Designing a nanobody against GrpE

An arginine stands on a strand of our target, the nucleotide exchange factor GrpE from Actinomycetes, offering a long stem to pack against and a charged tip for hydrogen bonds. Around it lie neighbouring strands and a helix rich in charged and small residues. What should a nanobody bring to such a surface?

The target sequence: MRSELAGLHEQAKFLNGVLDRLHAENERLRNAESQRSVQPALRELMKLADDWGGRGASLREQPDGDDLAKLCGEVVEDVLLVLERQGFERFHAEVGAEFDRQEQRAVGTLPTDDGALDGRIAQYRKPGFRADGRVVRFAEVVLHKVTPPPAP

The starting nanobody: EVQLVESGGGLVQPGGSLRLSCAASGVTFSTNTMGWFRQAPGKGREFVATHWIAWYGARTNYADSVKGRFTISRDNAGNSVYLQMNSLRAEDTAVYYCLFMEFDSDSDSDAVTYWGQGTQVTVSS

This is the structural model for those sequences.
């Protein structure tokens, strides 16, 4: 009697553990499917932020462009708010920091004779984006590269 | 093809000032970096200053050795960059090169970099 009850109790604990794992896996699969269905549109929003950011930057180069540049910045912030509500977070690269290939893509190099700068970030060009701690777009950077001395 | 013309170099006494100019022609893309590098005899090219356009404003960066003494500025209408060099020291003696780096914002291509022919700056008593 007591041995049979102990066996049933162990079976109940095991089944509850299986149910807990199935619930967790089901939630994971539902979340992954939801992310897949909207990700193409969210990537287009990132490109839209890039485009309007570039327009604003170009307008700041022009003599009477400051008001329109401010409006472009407001459009970018509105797009970033939509992305943030969807769990997307913009991240930057820091000039002078070491290159991080997990989060960054190097698109060019600038020469230096200072060995301490070799492989460090010279410029930050585009933001990266994360969702749920995963990088979905790399930040783009330009790196310092040590240049050998000129030939005699 | 982008072409760069530097000017403004010369001989100056320690503590003096010079202003370098660089004009770019043949520019294809508006997204670009302009900057100044220098090379003393027997050394590699040393970073001096860059100016580039970020999403919501221009960015500048300076080598530690020139911070507070040199100022980079840009005339975007003429695709020109300037380097105001104040409080010049003997160690600033070098050939100064203009850099122009273009980015095609519509592709994932690597940047294309162009260099000027250089202008000599000599700081000597």
């Amino acid at each position: 009697m007591r041995s049979e009850l102990a066996g049933l109790h162990e079976q109940a604990k095991f089944l509850n553990g299986v149910l807990d794992r199935l619930h967790a896996e089901n939630e994971r699969l539902r979340n992954a499917e939801s992310q897949r269905s909207v990700q193409p549109a969210l990537r287009e929003l990132m490109k839209l932020a890039d485009d309007w950011g570039g327009r604003g930057a170009s307008l700041r180069e022009q003599p009477d462009g400051d008001d329109l540049a401010k409006l472009c910045g407001e459009v970018v912030e509105d797009v970033l708010l939509v992305l943030e509500r969807q769990g997307f977070e913009r991240f930057h690269a820091e000039v002078g920091a070491e290159f991080d290939r997990q989060e960054q893509r190097a698109v060019g190099t600038l020469p230096t004779d200072d060995g301490a700068l070799d492989g460090r970030i010279a410029q930050y060009r585009k933001p990266g984006f994360r969702a749920d701690g995963r990088v979905v777009r790399f930040a783009e950077v330009v790196l310092h590269k040590v240049t050998p001395p000129p030939a005699p | 093809e982008v072409q760069l013309v530097e000017s403004g170099g010369g001989l100056v006494q320690p503590g003096g000032s010079l202003r370098l100019s660089c004009a770019a022609s043949g520019v294809t893309f508006s997204t670009n970096t302009m900057g100044w590098f220098r090379q003393a005899p027997g050394k590699g090219r040393e970073f001096v200053a860059t100016h580039w356009i970020a999403w919501y404003g221009a960015r500048t960066n300076y080598a530690d050795s020139v911070k507070g003494r040199f100022t980079i500025s840009r005339d975007n209408a003429g695709n020109s960059v300037y380097l105001q060099m104040n409080s010049l020291r003997a160690e600033d003696t070098a050939v100064y090169y203009c850099l122009f780096m273009e980015f095609d914002s519509d592709s994932d291509s690597d940047a294309v970099t162009y260099w000027g022919q250089g202008t000599q700056v000599t700081v000597s008593s």

All structures and outcomes here are computed, and none has been checked by experiment. Numbering runs sequentially along each chain, without an antibody scheme. Each candidate is compared with its parent, the best design so far.

Take the binder's glycine 57 to glutamate, in the CDR2 loop, where glycine only grazes the target's Arg60. Is the change harmful or helpful? Helpful, the prediction says, and this becomes the parent. Glu57 just brushes the target's Ala57 and Tyr124, contacts too faint to explain the gain.

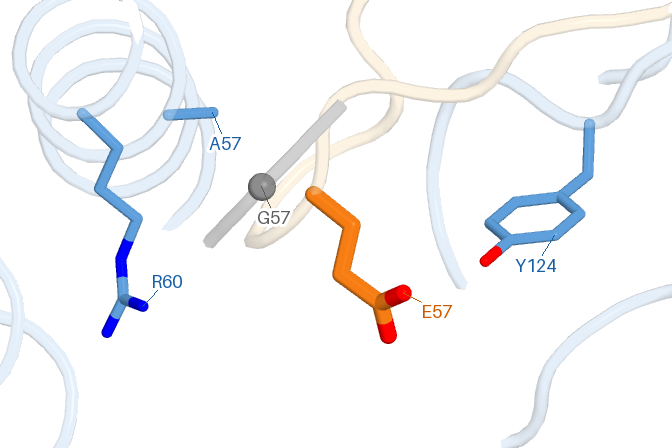
Glycine 57 to glutamate near target Ala57, Arg60 and Tyr124, with the old residue gray, the new one orange and the target's residues blue. In every panel, a dashed line is a polar contact in that particular model; some don't hold up in repeat predictions, and the text doesn't count them.

The binder's Trp52 rests against target Val95 and Gln123 and hydrogen-bonds to the backbone of Tyr124. Is tryptophan 52 to arginine likely to reinforce the interaction? No, it likely undermines it badly, and the parent stays. No reliable pose emerges, so we can only suspect that a positive charge is unwelcome near the target's Arg125, our opening arginine.

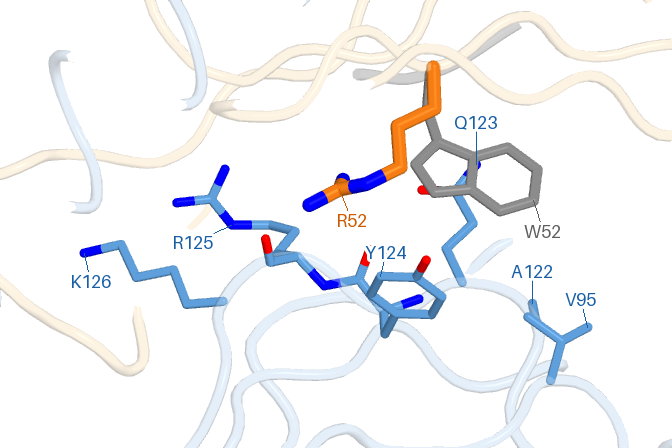
Tryptophan 52 to arginine, laid onto the parent's pose, with target Val95, Gln123, Tyr124 and Arg125.

Now combine isoleucine 53 to methionine, tyrosine 56 to alanine and, in CDR3, leucine 99 to lysine. The isoleucine grazes target Ala57, the tyrosine lies against Val76 and the leucine against Leu110. Is binding preserved? No, predicted binding falls sharply, and we keep none of them. Without a trustworthy pose, lost hydrophobic packing is only a guess, and no single change can be blamed.

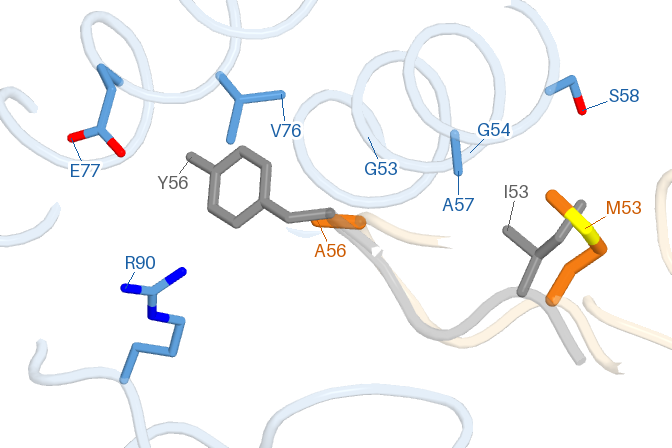
Tyrosine 56 to alanine and isoleucine 53 to methionine, with target Ala57, Ser58 and Val76.

Suppose I skip isoleucine 53 to threonine, since isoleucine hardly reaches target Ala57. Would I miss a better binder? No, it is predicted to bind about the same, so the parent stands. Threonine settles against Ala57, and its similar branched shape may be all this parent needs.

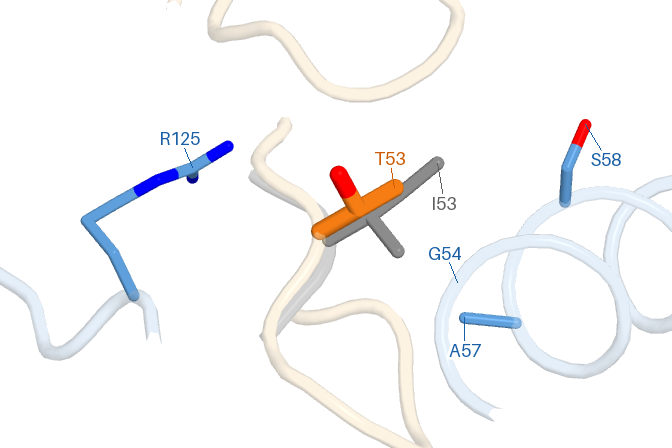
Isoleucine 53 to threonine, with target Ala57, Ser58 and Arg125.

Consider serine 30 to tyrosine in CDR1, with serine 105 to aspartate and aspartate 106 to lysine in CDR3. Ser30 skims target Ser58, Ser105 makes a backbone hydrogen bond to target Lys126, and Asp106 skims target Lys47. What does the trio do to the complex? It strengthens it in the model, and all three are carried forward. Tyr30 lies against target Arg55 and hydrogen-bonds to it, Asp105 keeps the backbone bond, and Lys106 meets target Asp51. A ring beside arginine and a lysine beside an acid both make chemical sense, but this candidate cannot divide the credit.

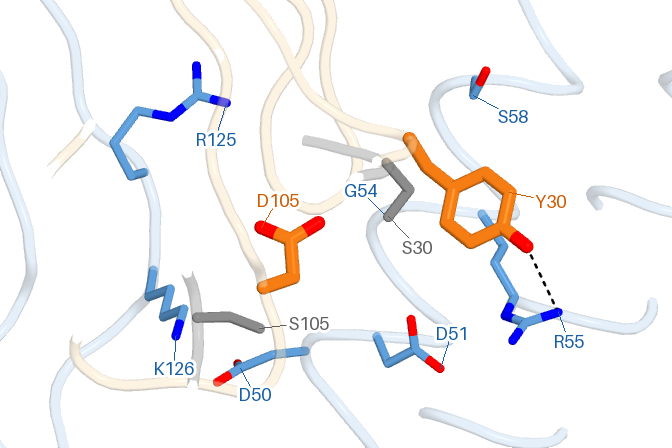
Serine 105 to aspartate and serine 30 to tyrosine, with target Asp50, Arg55, Ser58 and Lys126.

The binder's Trp52 now covers target Val95, Gln123 and Tyr124. Is tryptophan 52 to valine harmful or helpful? Helpful, by prediction, giving us a new parent. Valine scarcely reaches target Gln123 and Arg125, but the binder's Thr33 gains a hydrogen bond to Arg125, and its Tyr30 and Arg45 reach target Ser58 and Pro111, respectively. Some other packing is lost, yet a small, uncharged residue here perhaps lets the nanobody seat better.

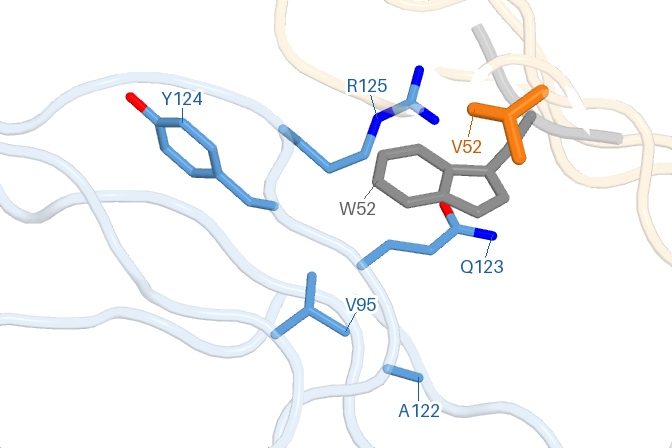
Tryptophan 52 to valine, with target Val95, Gln123, Tyr124 and Arg125.

The binder's Tyr30 spans Gly54, Arg55 and Ser58 on the target helix, hydrogen-bonding to the arginine. Would tyrosine 30 to glutamate reinforce the interaction? No, it is expected to undermine it severely, so tyrosine stays. Glutamate touches only Ser58 and forms no salt bridge with Arg55. The broad ring seems to matter more than an opposite charge.

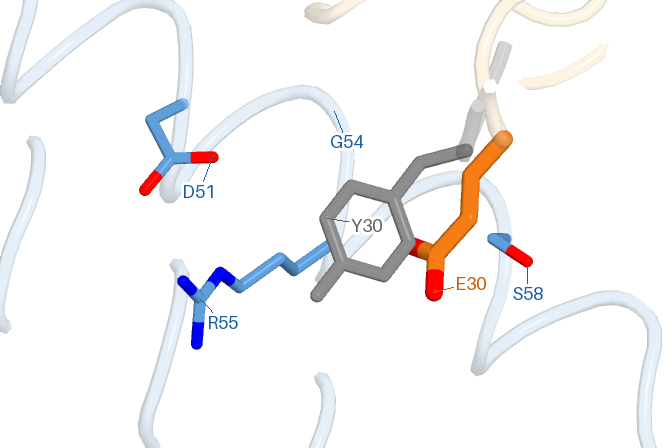
Tyrosine 30 to glutamate, with target Gly54, Arg55 and Ser58.

Next door, Thr31 sits against target Gly54 and hydrogen-bonds to Arg125. Is binding preserved with threonine 31 to histidine? No, modelled binding is greatly reduced, and we keep threonine. Histidine still meets Gly54, but the bonds to Arg125 from this position and from binder Thr33 both disappear. The ring probably cannot stand in for a compact hydroxyl.

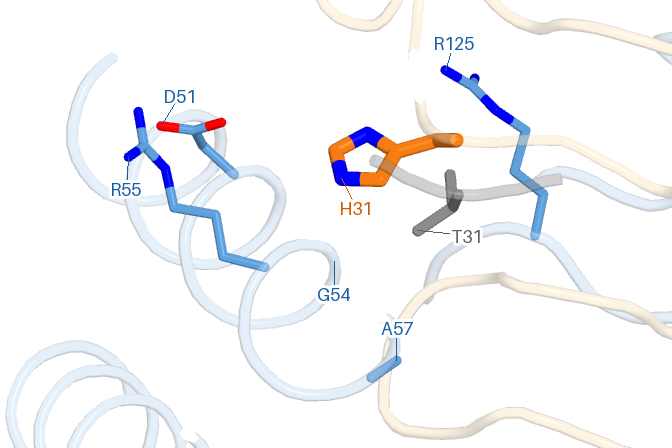
Threonine 31 to histidine, with target Gly54 and Arg125.

The binder's Ala54 bonds through its backbone to target Arg60. If I leave out alanine 54 to tyrosine, do I miss a better binder? No, leave it out, because predicted binding declines steeply. Tyrosine finds target Tyr124 and Arg125, but the Arg60 bond goes, as do the bonds from binder Thr33 and Ile53 to Arg125. The added bulk seems to displace the loop.

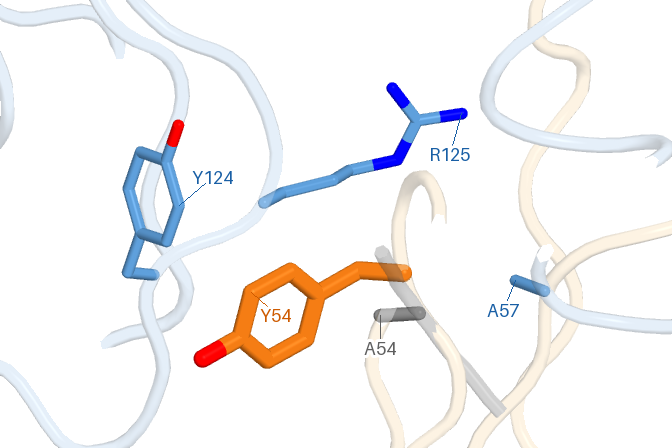
Alanine 54 to tyrosine, with target Ala57, Tyr124 and Arg125.

In CDR3, Ala111 pairs backbone to backbone with target Val107. What does alanine 111 to asparagine do to the complex? It weakens it greatly in the calculation, so alanine remains. Asparagine bonds to the Val107 backbone, but the main-chain pairing is gone. A flexible side chain presumably positions the loop less precisely.

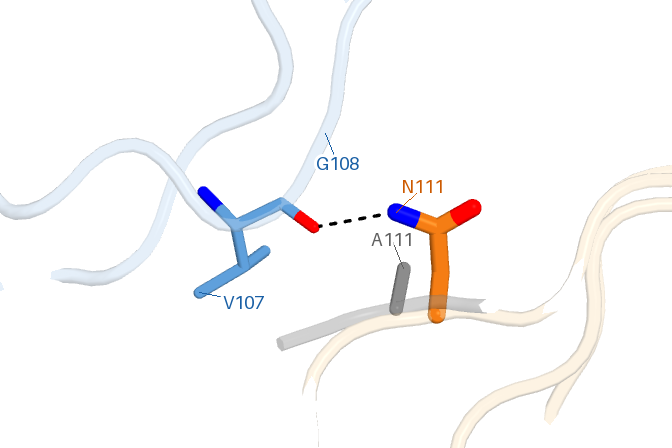
Alanine 111 to asparagine, with target Val107 and Gly108.

Try valine 52 to glutamate, isoleucine 53 to tyrosine and aspartate 108 to glutamine together. The valine grazes target Gln123 and Arg125, the isoleucine lies on Ala57 and Glu61 with a backbone bond to Arg125, and the aspartate has a backbone bond to Arg105, close to Glu140. Harmful or helpful? Very harmful, by prediction, and the parent holds. Glu52 bonds to target Gln123, Tyr53 adds target Ser58, and Gln108 keeps its backbone bond. However, binder Thr33 and Ala54 lose their bonds to target Arg125 and Arg60. Those losses may outweigh the gains, though we cannot say which change causes them.

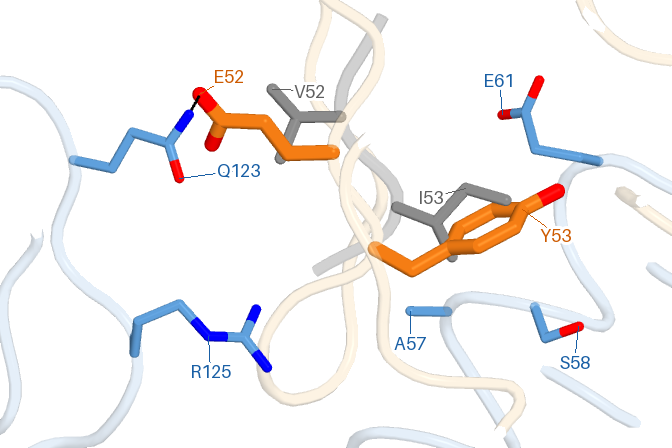
Isoleucine 53 to tyrosine and valine 52 to glutamate, with target Ala57, Glu61, Gln123 and Arg125.

By now the binder's Glu57 lies along target Gln123 and Tyr124, bonding to the latter's backbone. Is glutamate 57 to serine likely to reinforce the interaction? No, it likely leaves it much as it is, and glutamate stays. Serine bonds to the same backbone, suggesting that a hydrogen bond matters more here than a charge.

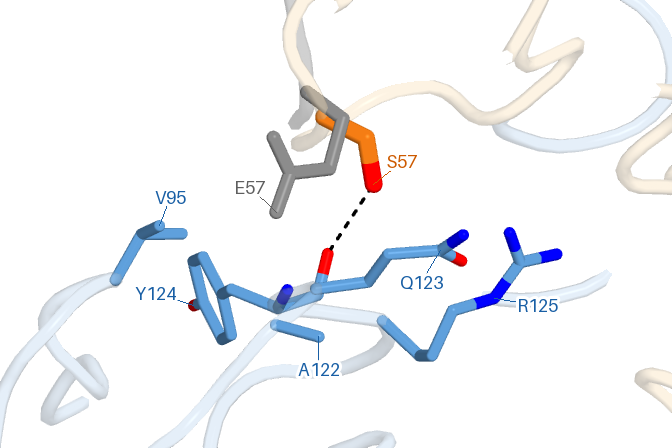
Glutamate 57 to serine, with target Gln123, Tyr124 and Arg125.

The binder's Asp105 touches target Asp50 and has its backbone bond to Lys126. Is binding preserved if we return aspartate 105 to serine? No, computed binding drops a long way, so aspartate earns its place in this parent. Serine keeps the backbone bond and even adds a bond to target Asp51, so local contacts do not explain the drop. The cause may lie in CDR2, where Ile53 and Ala54 lose their backbone bonds to the target.

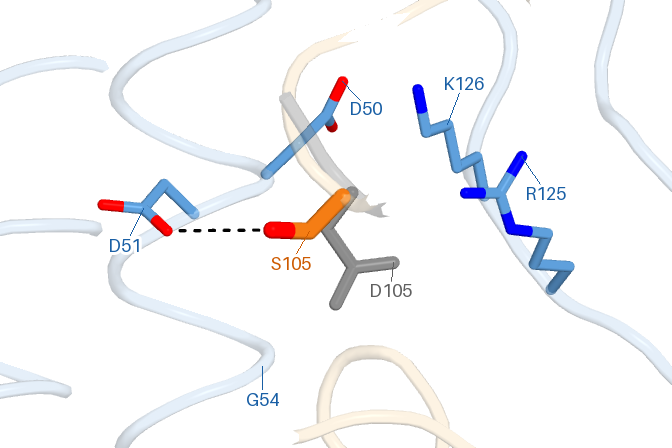
Aspartate 105 to serine, with target Asp50, Asp51 and Lys126.

Recall that the binder's Ile53 now rests on target Ala57 and Glu61, with a backbone bond to Arg125. Would skipping isoleucine 53 to serine cost me a better binder? No, predicted binding is far poorer, and isoleucine stays. Serine only skims target Ala57, Ser58 and Arg125. Since threonine is tolerated, albeit in an earlier parent, this position may need some branched bulk.

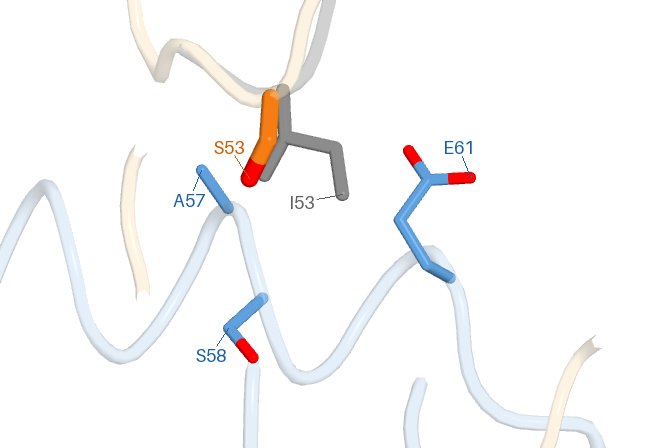
Isoleucine 53 to serine, with target Ala57, Ser58 and Glu61.

The binder's Asp108 bonds through its backbone to target Arg105 but sits near Glu140, another acid. What does aspartate 108 to threonine do to the complex? It weakens it in the model, so we keep aspartate. Threonine retains the bond and removes the like charge, yet binder Ile53 and Trp55 lose backbone bonds to target Arg125 and Arg60. The cost appears to be indirect.

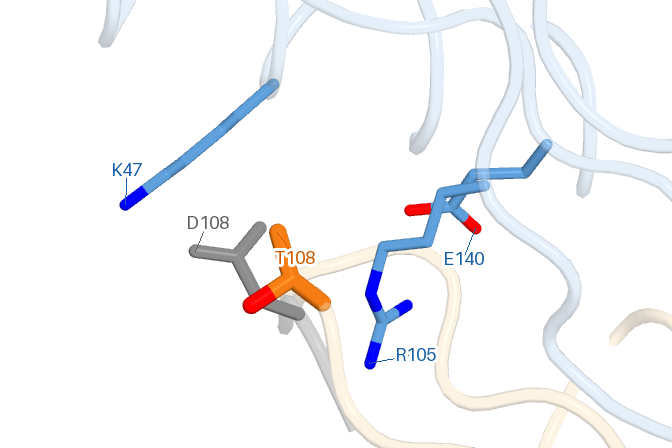
Aspartate 108 to threonine, with target Lys47, Arg105 and Glu140.

The best design therefore carries serine 30 to tyrosine, tryptophan 52 to valine, glycine 57 to glutamate, serine 105 to aspartate and aspartate 106 to lysine. It is predicted to bind far better than the start, with a confidently modelled interface.

Its sequence: EVQLVESGGGLVQPGGSLRLSCAASGVTFYTNTMGWFRQAPGKGREFVATHVIAWYEARTNYADSVKGRFTISRDNAGNSVYLQMNSLRAEDTAVYYCLFMEFDDKSDSDAVTYWGQGTQVTVSS

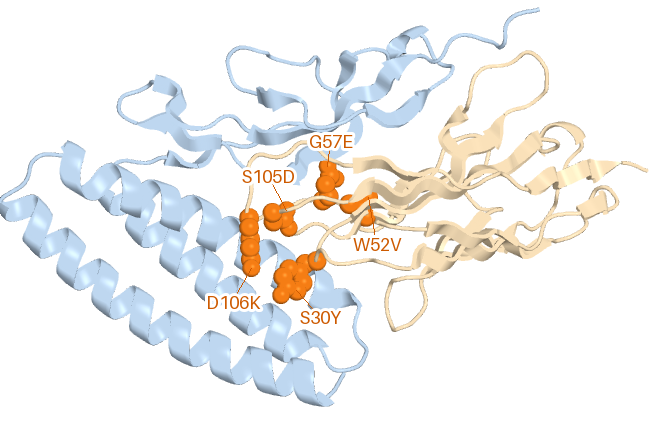
The whole final complex, with the target pale blue, the binder pale orange and the side chains that differ from the start as orange spheres.

So what does GrpE want from a binder? Around its Arg125, the predictions favor compact hydrogen-bonding residues, the binder's Thr31 and Thr33, with a small, uncharged side chain at 52. Along the target helix, they favor an aromatic ring at binder position 30, a branched residue at 53, a small one at 54 and aspartate at 105, while Lys106 is never tested alone. At binder position 57, either glutamate or serine supplies a bond to the target's backbone.

The binder's Phe37, Leu99, Met101, Phe103 and Trp115 cover the hydrophobic patch formed by target Val107, Leu110, Pro111 and Val142. Its Trp55 lies against the helices, and its Asp110 forms a salt bridge with target Arg105, though none of these is changed on its own. Nearby, the predictions favor keeping the binder's Asp108 and Ala111. They disfavor arginine at 52, glutamate at 30, serine at 53 and rings at 31 or 54, and they warn against buying new contacts at the price of the hydrogen bonds to the target's Arg125 and Arg60.